Researcher: The target is a histidine kinase/HSP90-like ATPase domain-containing protein from the Telluria group: MKDRETDLIIQLASNLVNAIRKLEPQFESAFYRFFVEDYQLESCSSYTVPGDVFIVSALDQDEFFVSMNDICLELMQEMEKSPGLLLITVHKNFDYKIEFEYENMNKWNISLLDGGIGIPTE

The starting nanobody, numbered sequentially along its chain, is: DVQLQESGGGLVQAGGSLRLSCAASGSISSFDLLGWWRQAPGKEREFVARITRRGVTRLADSVKGRFTISIDSAENTLALQMNRLKPEDTAVYYCFAYRGGRYWGQGTQVTVSS

Folding the sequences together gives this model.
Amino acid sequence: MKDRETDLIIQLASNLVNAIRKLEPQFESAFYRFFVEDYQLESCSSYTVPGDVFIVSALDQDEFFVSMNDICLELMQEMEKSPGLLLITVHKNFDYKIEFEYENMNKWNISLLDGGIGIPTE
Amino acid sequence: DVQLQESGGGLVQAGGSLRLSCAASGSISSFDLLGWWRQAPGKEREFVARITRRGVTRLADSVKGRFTISIDSAENTLALQMNRLKPEDTAVYYCFAYRGGRYWGQGTQVTVSS
């Protein structure tokens, strides 16, 4: 395990918590899903409150997504994995989890469209 | 609207070097990904290298150790230094950029003769 990887993961979790707290101080959980391949990337973020889920607007939160994507890109390259998918989960108590997927790029979809529930799914 | 223009292609003998440049109409630091793809006659376009705005790079296995990708922020250009060129490197080289969509240059021909 590399110290740089750990530093990047902590930066991701901290940035996610801080950004979501500004949007909703009473959030329960927040998620960031990041996918990258050789010529494109995709990212999506959501957070929960009691009884509801919100998708983070890429238009309103452009700087948040730019910063998170830059850190995710560096982390994925430090791990020498591409294409790849990651999911960061943080909670209001600052617990966090990071998960990586290199085979099923459809995992952890975050969407309210087509019956989606707005939180990561398997 | 993003415009990308490659330059630096040409004819070179095997073992030689070329440096490709890609100029962008907007700030090159605005893109999440920048890079190079190539297409040889009769083949599909293939990945060569990419770089992030923070300087994190990835190169195709076939060019590792021979090619270097870089950004020149002062010139607002993306570069590809190609050393120890082989006839197999003969292709049209395309600059690309990504931010919410993919943008391609027109391509520059690189021909490596034996």

Modeller: Every structure and binding effect discussed here is computed, not measured.

Researcher: What would you expect L33->I, in the binder's CDR1, to do to binding strength?

Modeller: Probably weaken it greatly. Leucine lies against the target's loop residue Q40 and helix residue L73, whereas the variant has no reliable placement. Isoleucine is equally greasy but branches nearer the backbone, so shape may matter here.

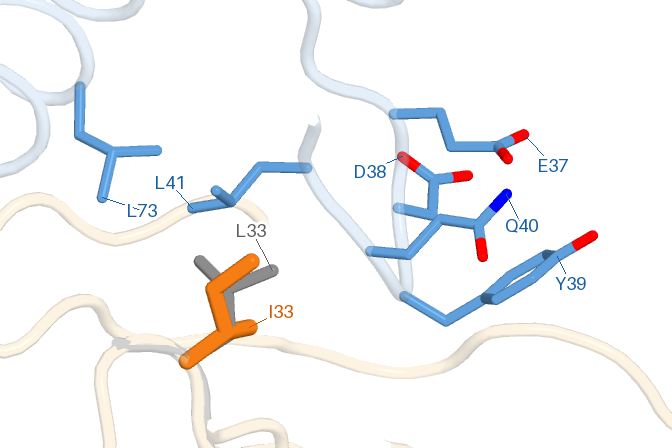
L33->I laid onto the parent's pose near target Q40 and L73, with the old side chain gray, the new one orange and target residues blue. Throughout, dashed lines are the polar contacts of just the one model drawn; the text counts only contacts that most of the models share.

Researcher: Relative to the parent, would R58->D in CDR2 raise or lower binding?

Modeller: Lower it sharply, most likely. Arginine forms a salt bridge with the target's D38, and the variant cannot be placed with confidence. Aspartate presumably turns that attraction into repulsion.

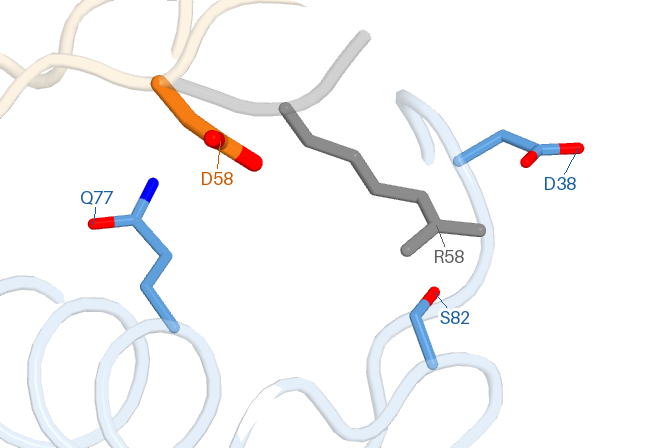
R58->D with target D38, Q77 and S82.

Researcher: Which direction does affinity move with R58->A?

Modeller: Steeply downward, in the prediction, again without a dependable binding arrangement. Alanine has no charge to repel the target's D38, which suggests that losing the arginine is costly in itself.

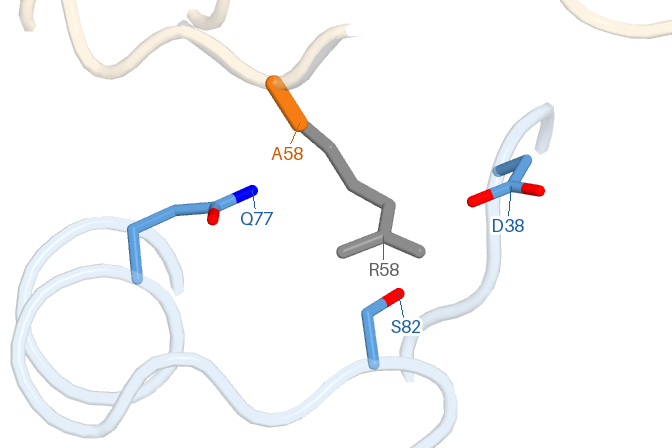
R58->A laid onto the parent's pose, with target D38, Q77 and S82.

Researcher: Is the T57->D variant, also in CDR2, worse at binding than the parent?

Modeller: No, it is predicted to be about equivalent, and the parent stays. Threonine only grazes the target's Q77, while aspartate hydrogen-bonds to it through a backbone contact. This side chain seems to matter little.

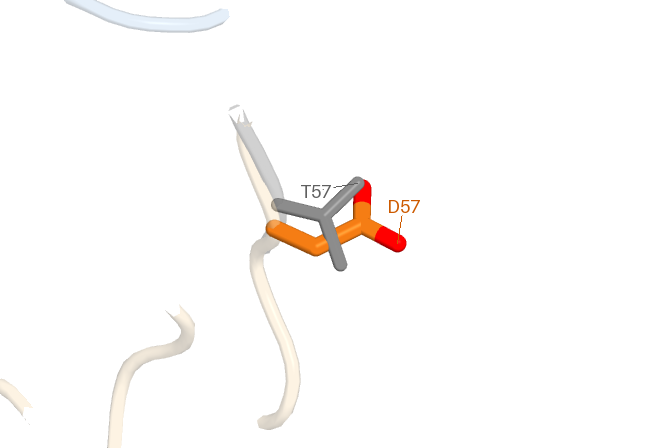
T57->D, with no target residue close enough to draw.

Researcher: How does Y98->F in CDR3 change binding?

Modeller: It boosts predicted binding, making this the new parent. Tyrosine rests against the target's Q40 and L41 and hydrogen-bonds to the L41 backbone. Phenylalanine gives up that bond but also reaches target Y39, to which the binder's R102 gains a hydrogen bond. The ring's fit appears to count for more than the hydroxyl.

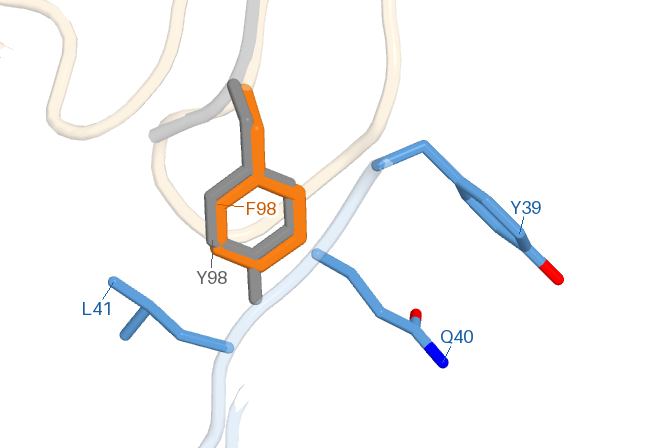
Y98->F with target Y39, Q40 and L41.

Researcher: Would you expect D32->Y in CDR1 to help the binder engage the target?

Modeller: No, it should hinder engagement severely. Aspartate touches the target's L41 and sits near the like-charged D70, so removing its charge looks attractive. Yet the tyrosine variant finds no trustworthy pose, perhaps because the ring is hard to accommodate.

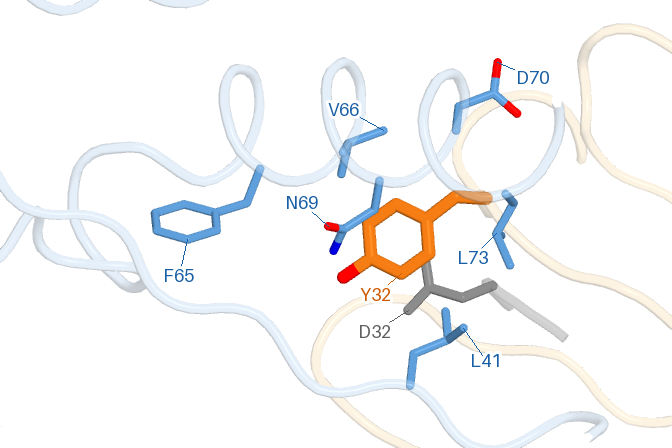
D32->Y with target L41, V66, N69 and D70.

Researcher: What would L34->T, in CDR1, do to binding strength?

Modeller: Probably strengthen it, and this becomes the parent, carrying Y98->F along. Neither side chain contacts the target steadily. Elsewhere, the binder's framework residue F47 gains packing and a backbone hydrogen bond with target Y39, while R102 loses its bond to Y39. The benefit seems indirect, possibly a shift in how the binder sits.

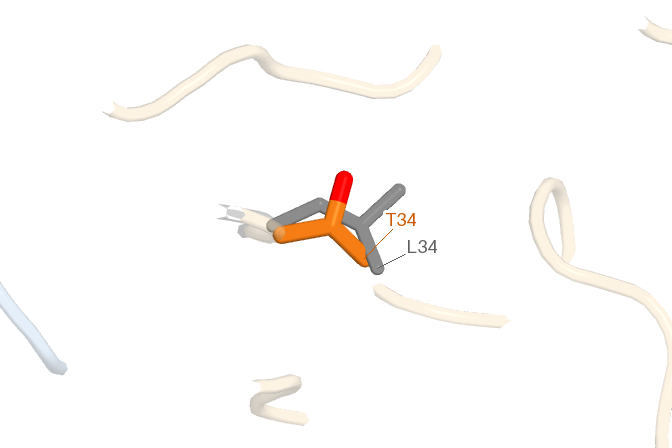
L34->T, with no target residue near enough to show.

Researcher: On this parent, would D32->Y raise or lower binding?

Modeller: Lower it, most likely. Tyrosine keeps the contact with target L41, adds V66 and N69, and hydrogen-bonds to N69. The binder's T57 gains a bond to target Q77, and its F98 and R102 pick up target Y39, but F47 lets go of Y39. Accommodating the ring may disturb more than its new contacts repay.

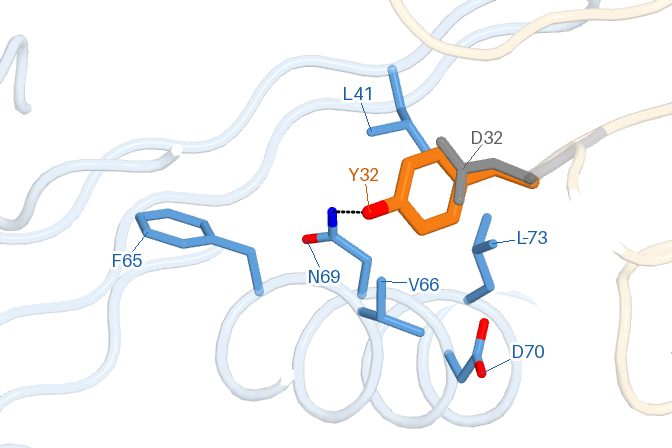
D32->Y in the T34 parent, with target L41, V66, N69 and D70.

Researcher: Which way does affinity move with L33->I now that the binder has T34 and F98?

Modeller: Far downward, by prediction. Isoleucine meets the target's Q40 and L73 just as leucine does. The binder's T57 gains a backbone bond to target Q77, but F47 loses its hold on target Y39. Touching the same residues apparently does not guarantee the same fit.

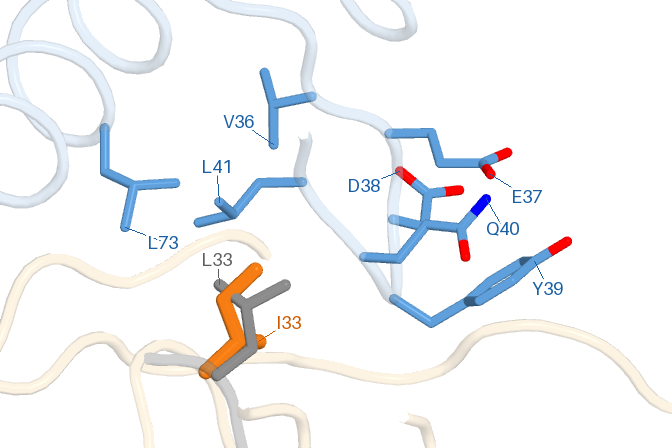
L33->I with target Y39, Q40, L41 and L73.

Researcher: Is the V56->L variant, in CDR2, a worse binder than the parent?

Modeller: Yes, it is predicted to be worse. Both side chains lean on E74 and Q77 of the target's helix. The binder's T57 and F98 gain contacts with target Q77 and Y39 respectively, but F47 loses its backbone bond to Y39. The longer leucine may nudge the binder out of position.

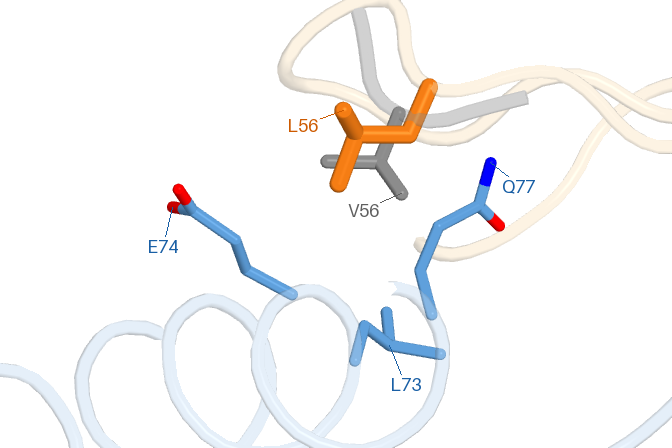
V56->L with target L73, E74 and Q77.

Researcher: How does R99->F in CDR3 alter binding?

Modeller: It improves modelled binding and joins the parent. Arginine forms a salt bridge with the target's D62, whereas phenylalanine settles against V66 on the helix. Covering that hydrophobic side chain is plausibly worth more than a charge pair competing with water.

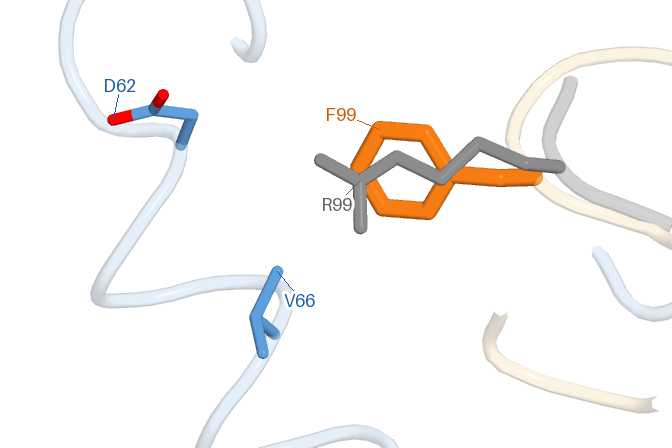
R99->F with target D62 and V66.

Researcher: Would you expect R58->Y to help engagement?

Modeller: No, it should hinder it. In this parent, arginine both pairs with the target's D38 and touches S82, and tyrosine keeps only the S82 contact. Together with aspartate and alanine, that points to a need for the positive charge.

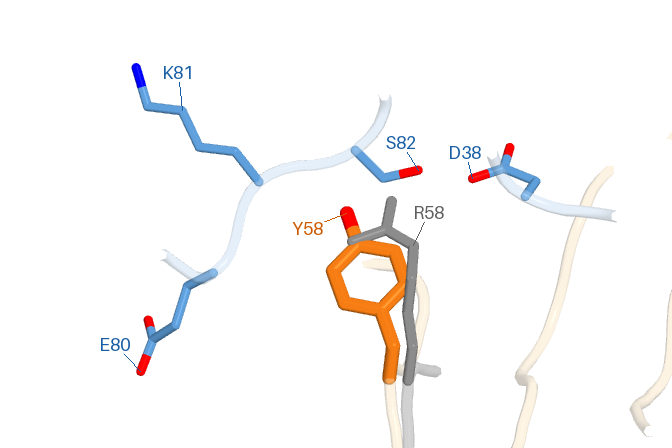
R58->Y with target D38, K81 and S82.

Researcher: What would R50->Y in CDR2 do to the strength of binding?

Modeller: Probably weaken it drastically. Arginine hydrogen-bonds to the backbone of the target's E37 and D38, and the variant has no convincing placement. A rigid, neutral ring presumably cannot stand in for a flexible, positive donor beside this acidic loop.

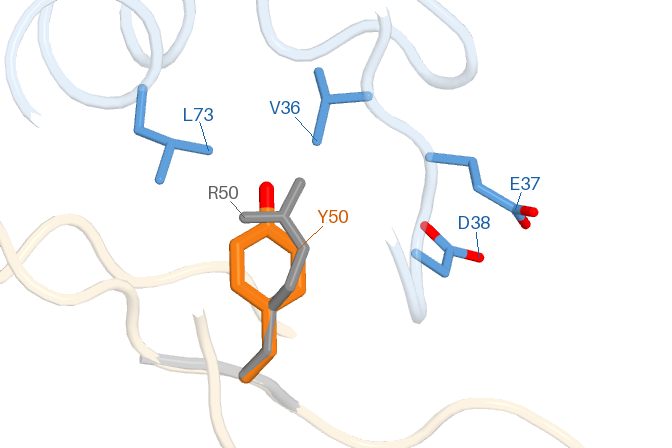
R50->Y laid onto the parent's pose, with target V36, E37, D38 and L73.

Researcher: Would D32->W raise or lower binding relative to the parent?

Modeller: Lower it greatly, most likely. Tryptophan removes the like charge near the target's D70, but no credible pose remains to show whether contact with L41 survives. As with tyrosine, bulk is a plausible cause.

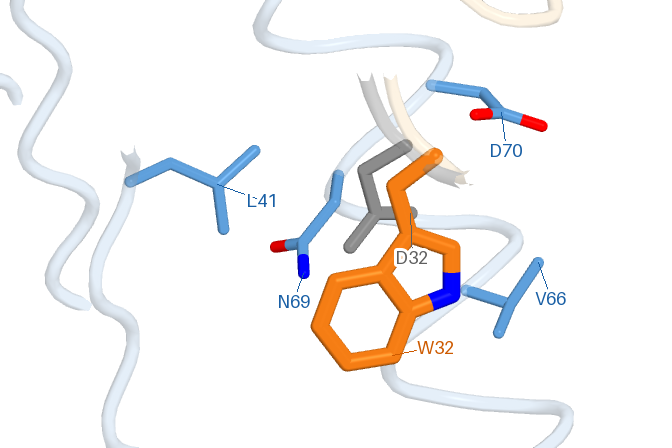
D32->W laid onto the parent's pose, with target L41, V66, N69 and D70.

Researcher: Where does affinity go with F96->Y in CDR3?

Modeller: Downward, as computed. Both rings contact the target's Y39, and tyrosine adds a hydrogen bond to the D38 backbone. However, the binder's F47 loses its grip on Y39, and R102 shifts from target Q40 to Y39. The new bond may come at the price of a better arrangement around this loop.

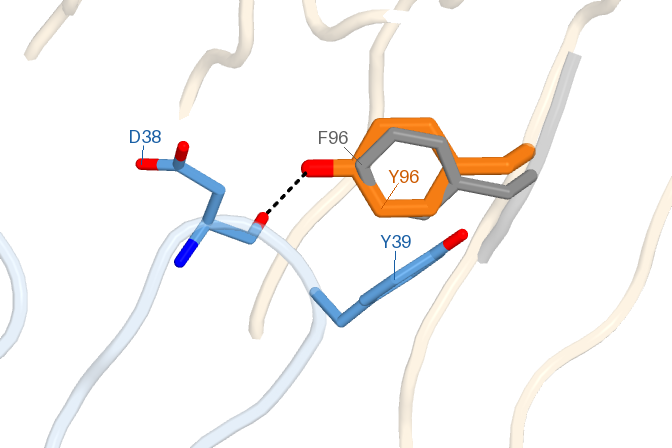
F96->Y with target D38 and Y39.

Researcher: With F99 in the binder, is the L33->I variant worse than the parent?

Modeller: Yes, far worse in the prediction. Contact with the target's Q40 and L73 persists, and the binder's R102 gains target Y39. But F47 releases Y39, R50 loses its bond to the target's D38 backbone, and the binder's R54 approaches the like-charged target R4. Isoleucine again seems to unsettle the wider interface.

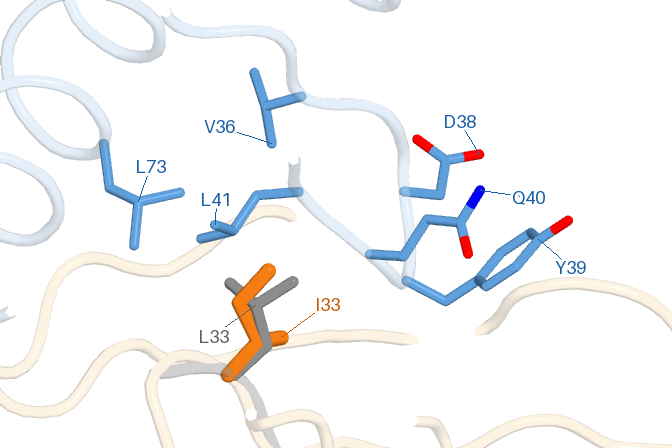
L33->I in the F99 parent, with target D38, Y39, Q40 and L73.

Researcher: Which design is best overall?

Modeller: The one with L34->T/Y98->F/R99->F, which has a confidently modelled interface and far better predicted binding than the start: DVQLQESGGGLVQAGGSLRLSCAASGSISSFDLTGWWRQAPGKEREFVARITRRGVTRLADSVKGRFTISIDSAENTLALQMNRLKPEDTAVYYCFAFFGGRYWGQGTQVTVSS

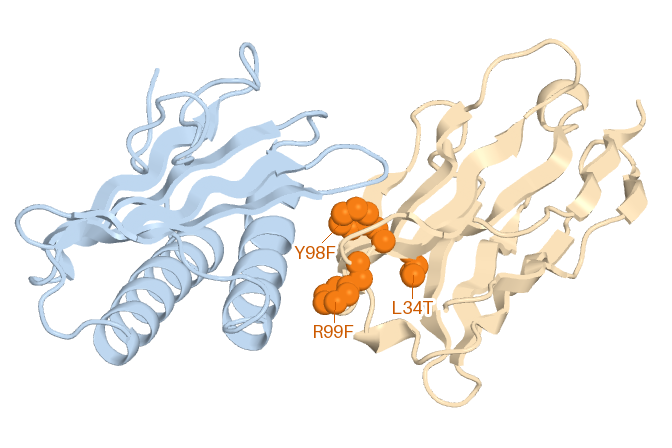
The final complex, with the target pale blue, the binder pale orange and side chains that differ from the start as orange spheres.

Researcher: What does this target want from a binder?

Modeller: The predictions favor a close hold on the target's E37 to L41 stretch. The binder's W37, R45, F47, F96 and W104 surround target Y39, while R50 and R58 supply positive, hydrogen-bonding side chains for the acidic part of the loop. Phenylalanine is preferred to tyrosine at binder positions 96 and 98, and threonine to leucine at 34, away from direct contact.

Along the target's helix, they favor binder F99 against V66, L33 against L73 and the compact V56 against E74 and Q77. The binder's R53 pairs with target D70, though no trial probes it.

They argue against isoleucine at binder position 33, large aromatics at 32, leucine at 56, and giving up arginine at 50 or 58. New contacts that loosen the binder's F47 from target Y39 tend to accompany weaker predicted binding.